A helical tyrosine, with two isoleucines, several glutamates and a loop nearby, is the landmark of this site on a thioredoxin-like fold domain-containing protein from Candidatus Micrarchaeota.

Target sequence: MDPIFIEVITSPNCPHSPKALKVAREIITKCKFPVILQESSIITEEGQIRAYEFNVDSTPAILINGRVAFVGVPTADELRNAVMEVKEKEEDRNTYFF

The starting design is a 93-residue minibinder: HLTRREQAIRLKAKLHRHAEELPRRLDKAARRGQISRSFAEEKSREARALKREVERAPIDLDKVRAIRRKLAAVAKEFLIKLFAYNAAERANR

All structures and outcomes here come from computation, and none from measurement. The binder's first helix meets target Tyr52, Glu53 and Asn55, while its third runs from target Glu45 to the loop around Asp57. Every substitution is in the binder, and each mutant is made from, and compared with, the best design so far.

Would p.Ala75Ser with p.Phe83Tyr make the binder better, given that Ala75 rests on target Tyr52 and Phe83 nestles among target Ile42 and Val56 to Thr59? Probably not; it looks far worse. No reliable binding position emerges. Both substitutions add a hydroxyl that may be costly to bury, but their effects cannot be separated.

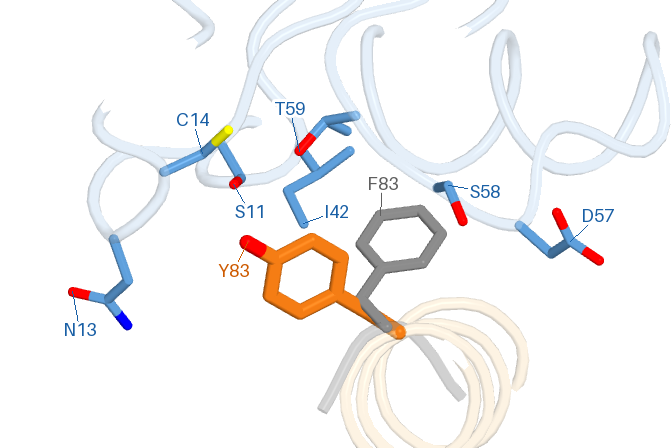
The p.Phe83Tyr site, with the old side chain gray, the new one orange, and target residues including Ile42, Asp57 and Thr59 blue. Throughout, dashed lines are the polar contacts of just the one model drawn; the text follows the consensus of the predictions, so the two can differ.

Does p.Phe83Leu alone, replacing that same ring against the target loop, make the design bind less or more avidly? Far less avidly, by prediction. The complex is uncertain. Leucine is still hydrophobic, which suggests that this spot needs the size and flat shape of phenylalanine too.

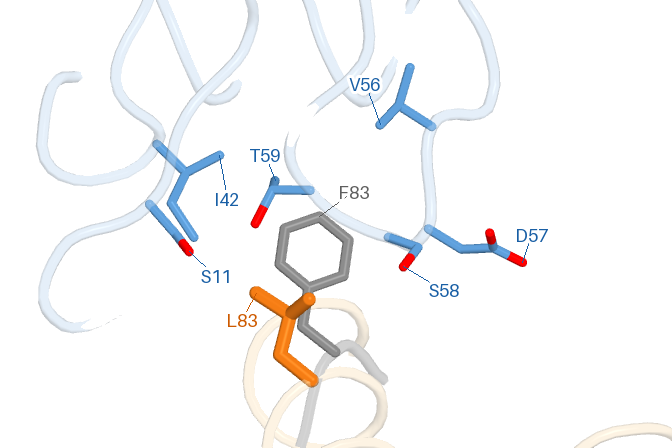
The p.Phe83Leu substitution beside target Ile42 and Val56 to Thr59.

Which direction does binding move with p.Leu79Tyr, where the leucine touches target Gln48 and Ala51? Steeply downward, in the prediction. The binder cannot be placed with confidence, perhaps because a long, rigid ring does not fit so close to the target helix.

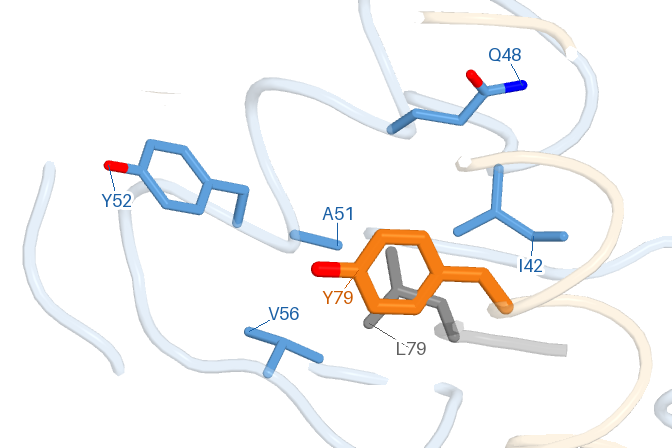
Target Gln48, Ala51 and Tyr52 around p.Leu79Tyr.

Binder Glu21 grazes target Tyr52, while binder Arg68 forms salt bridges with target Glu45 and Glu46 and leans on Ile49. Would p.Glu21Arg with p.Arg68Phe be an improvement? Probably not; it looks much worse. No dependable complex results. Phenylalanine cannot pair with the glutamates, a plausible cause, though Arg21 may contribute.

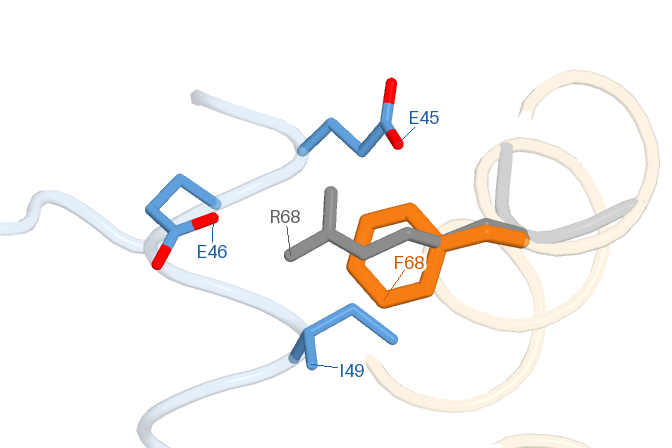
The p.Arg68Phe substitution, overlaid on the earlier design's pose, near target Glu45, Glu46 and Ile49.

Does a mutant with p.Arg68Trp and p.Leu79Ile bind less or more avidly, once the arginine bridging target Glu45 and Glu46 and the leucine against target Gln48 and Ala51 are replaced? Less avidly, it is predicted. Its contacts are unresolved. Either the lost charge or isoleucine's branching near the backbone could be responsible.

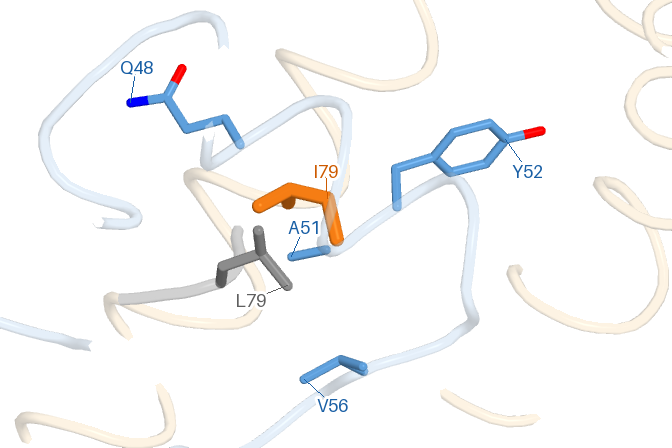
The p.Leu79Ile substitution facing target Gln48, Ala51 and Val56.

Which way does binding move with p.Lys76Arg, at a lysine that lies against target Gln48? Sharply downward, as computed. The binder has no clear placement despite keeping its charge. The broader guanidinium group may fit poorly, but the contacts do not explain so large a drop.

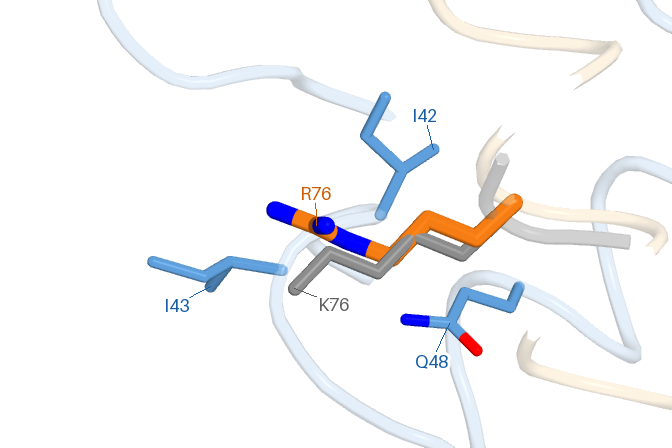
Target Ile42, Ile43 and Gln48 near p.Lys76Arg.

Binder His18 touches target Tyr52 and Glu53, and its backbone hydrogen-bonds to that tyrosine. Would p.His18Trp make the binder better? Probably not; it looks far worse. No trustworthy arrangement is found, possibly because the double ring crowds the tyrosine.

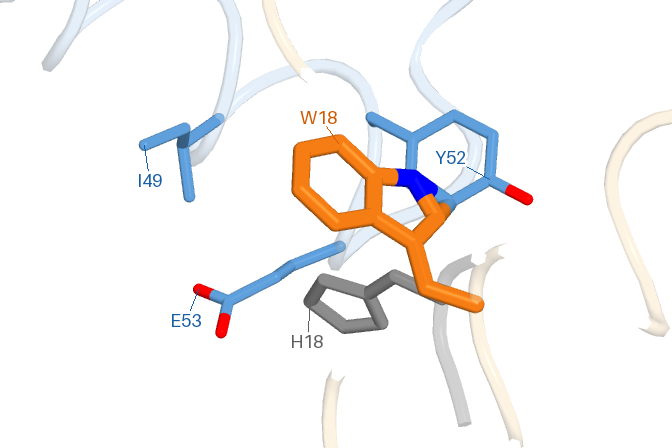
The p.His18Trp substitution beside target Ile49, Tyr52 and Glu53.

Binder His16 has no lasting contact with the target, whereas His18 lies against target Tyr52 and Glu53. Is binding less or more avid with p.His16Gly and p.His18Met? Far more avid, by prediction, and this mutant becomes the best design so far. Met18 lies on target Ile49 and Tyr52, while Gly16 stays out of contact. A flexible, nonpolar chain probably suits that hydrophobic patch, although neither substitution is tested alone.

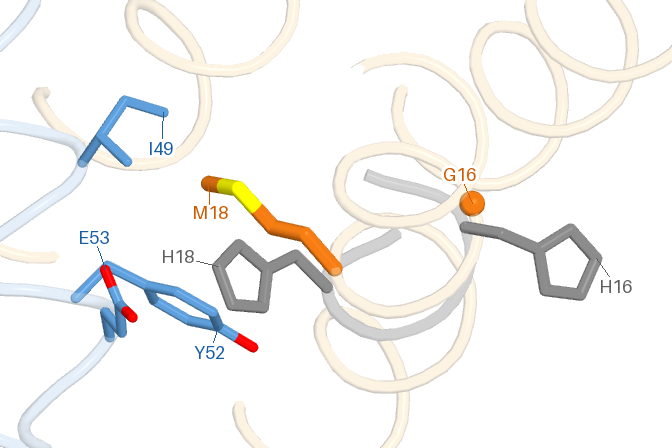
The p.His18Met and p.His16Gly substitutions, with target Ile49, Tyr52 and Glu53.

Which direction does binding move with p.Asp27Glu, at an aspartate with no regular partner on the target? Nowhere; predicted binding stays about flat, and the substitution is not kept. Glu27 finds no partner either, so lengthening the acid presumably matters little.

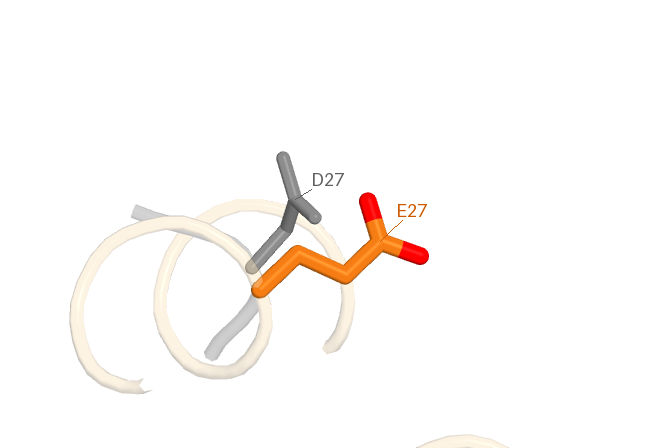
The p.Asp27Glu site, with no target residue near enough to draw.

Binder Arg25 touches target Tyr52 and Asn55, hydrogen-bonding to the tyrosine's backbone and to the asparagine. Would p.Arg25Val help? Probably not; it looks worse. Valine still touches the tyrosine but makes neither bond, and binder Arg68 loses its salt bridge to target Glu46. Arginine's reach and hydrogen-bond donors seem to matter here.

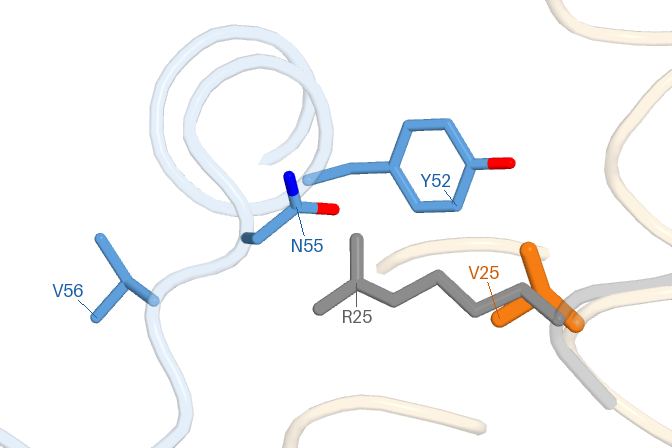
Target Tyr52, Asn55 and Val56 around p.Arg25Val.

Does the design bind less or more avidly with p.Ala19Lys and p.Asp62Ser, at two positions that make no consistent target contact? Much less avidly, according to the prediction. The new residues make none either, so the contacts leave this unexplained. An effect on the binder's own fold is one possibility.

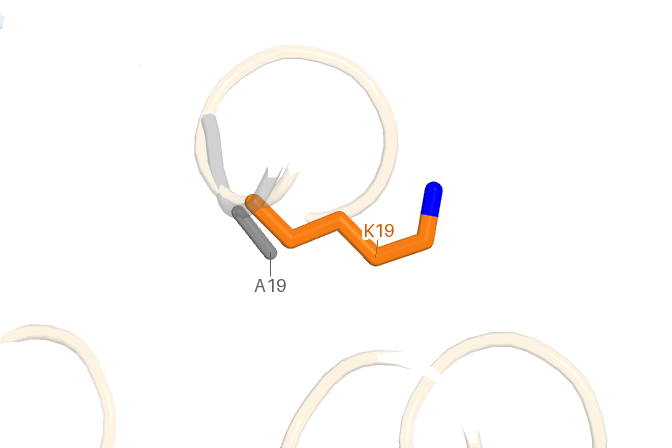
The p.Ala19Lys site, with no target residue within drawing range.

Binder Ala72 sits against target Glu45, Gln48 and Ile49, and binder Phe83 against target Ser11, Ile42 and Val56 to Thr59. Where does binding go with p.Ala72Tyr and p.Phe83Glu? Far downward, as modelled. No convincing complex forms. Crowding at position 72 or an acid placed beside target Asp57 could each account for it.

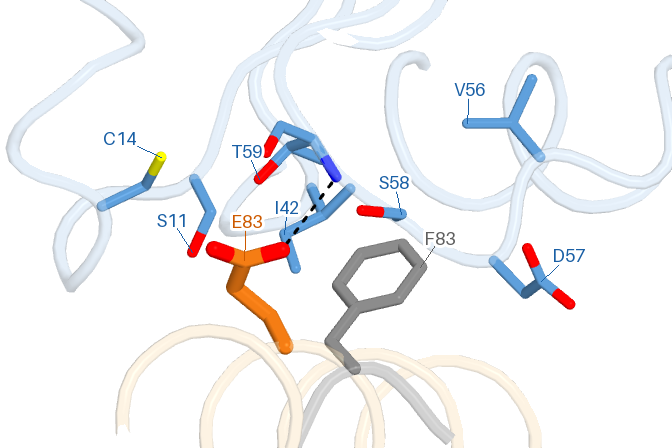
The p.Phe83Glu substitution among target Ser11, Ile42 and Val56 to Thr59.

Binder Met18 covers target Ile49 and Tyr52, binder Phe78 has no stable target contact, and binder Ile80 just brushes target Ile42. Would p.Met18Tyr, p.Phe78Trp and p.Ile80Glu together improve the design? Probably not; it looks far worse. The binding position is uncertain. Along with the earlier Trp18 mutant, this hints that large rings do not suit position 18, but any of the three may be responsible.

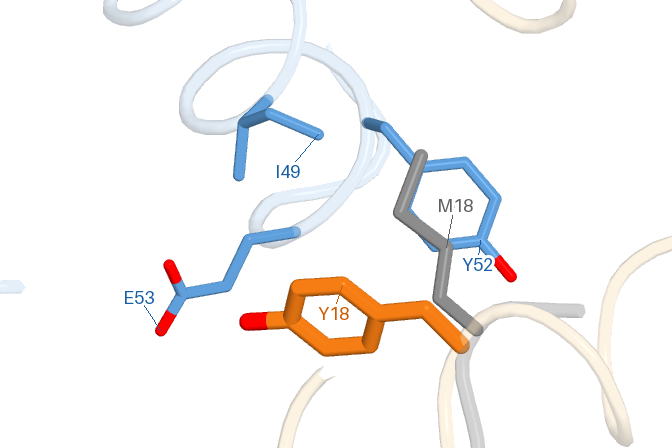
Target Ile49, Tyr52 and Glu53 beside p.Met18Tyr.

Is binding less or more avid with p.Glu21Gln, at a glutamate that only skims target Tyr52? Less avid, the prediction says. Glutamine skims it too, and the backbone of binder Met18 even gains a hydrogen bond to it. These contacts do not explain the decline; the negative charge may help stabilize this strongly basic binder.

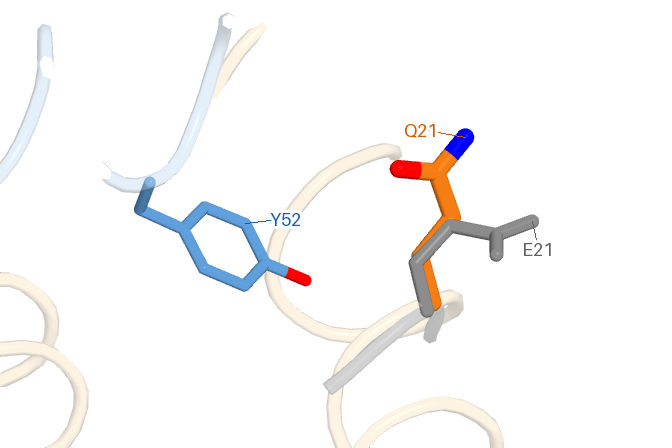
The p.Glu21Gln substitution next to target Tyr52.

Which direction does binding move with p.Phe78Tyr, where the phenylalanine has no persistent contact with the target? Upward, by prediction, making this the best design so far. Tyr78 makes glancing contact with target Tyr52. Its hydroxyl may suit the edge of the interface, though so light a touch is weak evidence.

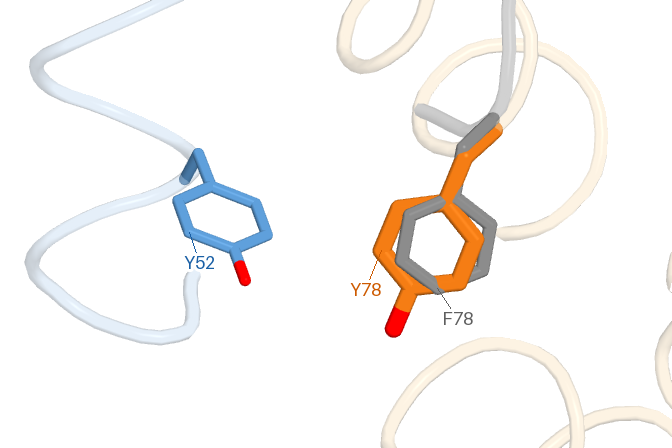
Target Tyr52 and the p.Phe78Tyr substitution.

Would p.Ala72Leu make the binder better, with the alanine now resting on target Gln48 and Ile49? Probably not; it looks much worse. The partners have no dependable arrangement. The helices likely approach too closely here for a large side chain, which also fits the Tyr72 mutant.

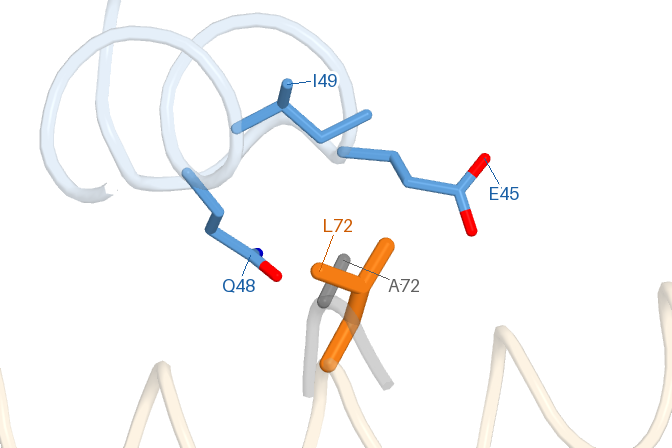
The p.Ala72Leu substitution opposite target Glu45, Gln48 and Ile49.

Binder Lys14 forms a salt bridge with target Glu53, binder Ile35 lies in a loop with no steady partner on the target, and binder Ala75 touches target Tyr52. Does a mutant with p.Lys14Glu, p.Ile35Val and p.Ala75Ile bind less or more avidly? More avidly, as computed, and all three are carried forward. Ile75 reaches target Gln48 as well as Tyr52, while Glu14 and Val35 hold no contact.

Elsewhere, the backbone of binder Met18 gains a hydrogen bond to target Tyr52 as binder Glu21 loses one. Binder Ala72 picks up target Glu45, and binder Leu79 trades target Ala51 for Ile42. Fuller packing at position 75 may outweigh the lost salt bridge, but no mutant isolates it.

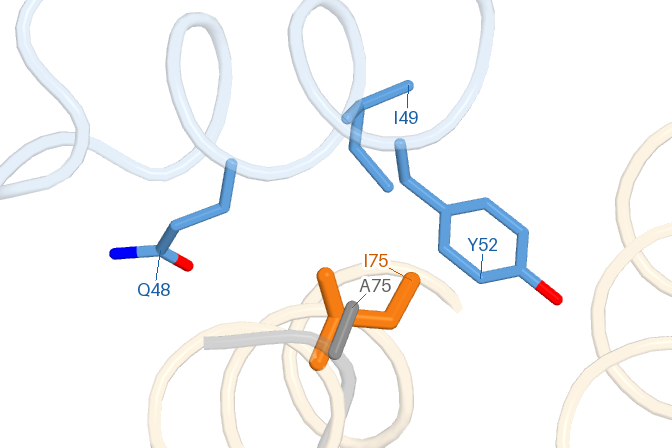
Target Gln48, Ile49 and Tyr52 around p.Ala75Ile.

Binder Arg68 pairs with target Glu45 and Glu46 and touches Ile49, while binder Leu79 meets target Ile42 and Gln48. Which way does binding move with p.Arg68Ile and p.Leu79Gln? Steeply downward, in the prediction. No reliable contacts can be read. Removing the salt bridges and making a hydrophobic contact polar may both be costly.

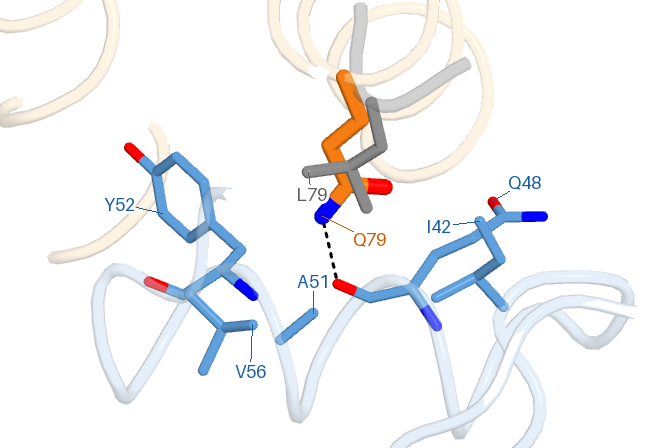
The p.Leu79Gln substitution near target Ile42, Gln48 and Ala51.

Would p.Leu22Tyr improve on a leucine that presses against target Tyr52 and hydrogen-bonds to it through the backbone? Probably not; it looks worse. Tyr22 keeps both interactions, but another hydrogen bond to target Tyr52 passes from binder Met18 to Glu21. Binder Ile75 loses target Gln48, and binder Leu79 regains target Ala51. The larger ring may nudge the helices into a poorer fit.

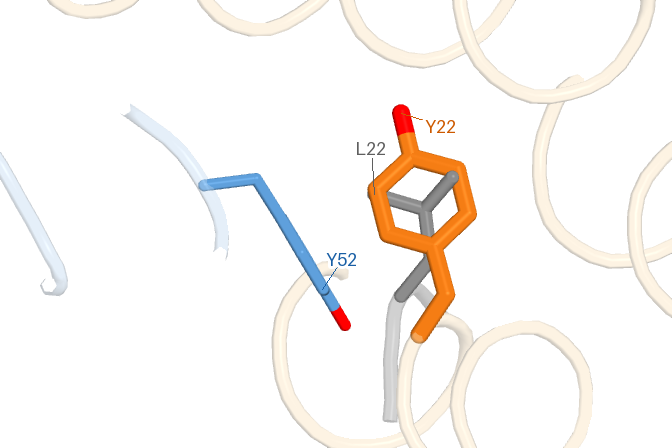
The p.Leu22Tyr substitution alongside target Tyr52.

The best design overall carries p.Lys14Glu, p.His16Gly, p.His18Met, p.Ile35Val, p.Ala75Ile and p.Phe78Tyr. It is predicted to be far better than the starting design, and its interface is modelled with confidence.

Final sequence: HLTRREQAIRLKAELGRMAEELPRRLDKAARRGQVSRSFAEEKSREARALKREVERAPIDLDKVRAIRRKLAAVIKEYLIKLFAYNAAERANR

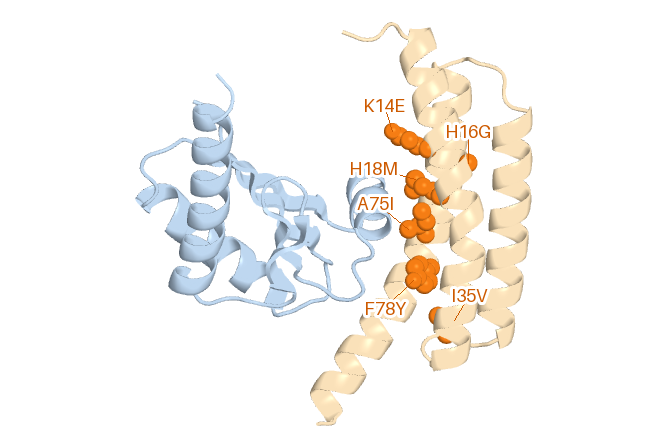
The whole final complex, with the target pale blue, the binder pale orange, and side chains that differ from the start as orange spheres.

The predictions favor a binder that surrounds target Tyr52 with nonpolar, nonaromatic side chains: Met18, Leu22 and Ile75, although the first and last arrive alongside other substitutions. Around them, the binder does best with Arg25 bonding to that tyrosine's backbone and with Glu21 and Tyr78 at the rim.

Along the binder's third helix, they favor a positive Arg68 facing target Glu45 and Glu46, a small Ala72, Lys76 and Leu79 against target Gln48, and the plain aromatic ring of Phe83 between target Ile42 and the loop. Binder Leu82 and Asn86 also contact target Asp57, and binder Arg69 touches target Glu45, but these are never varied.

They disfavor large rings at binder positions 18, 22 and 79, bulk at 72, valine at 25, and even the conservative substitutions p.Glu21Gln, p.Lys76Arg and p.Phe83Leu. Hydrophobic replacements for Arg68 and polar groups at position 83 also look best avoided, though that evidence comes only from mutants with more than one substitution.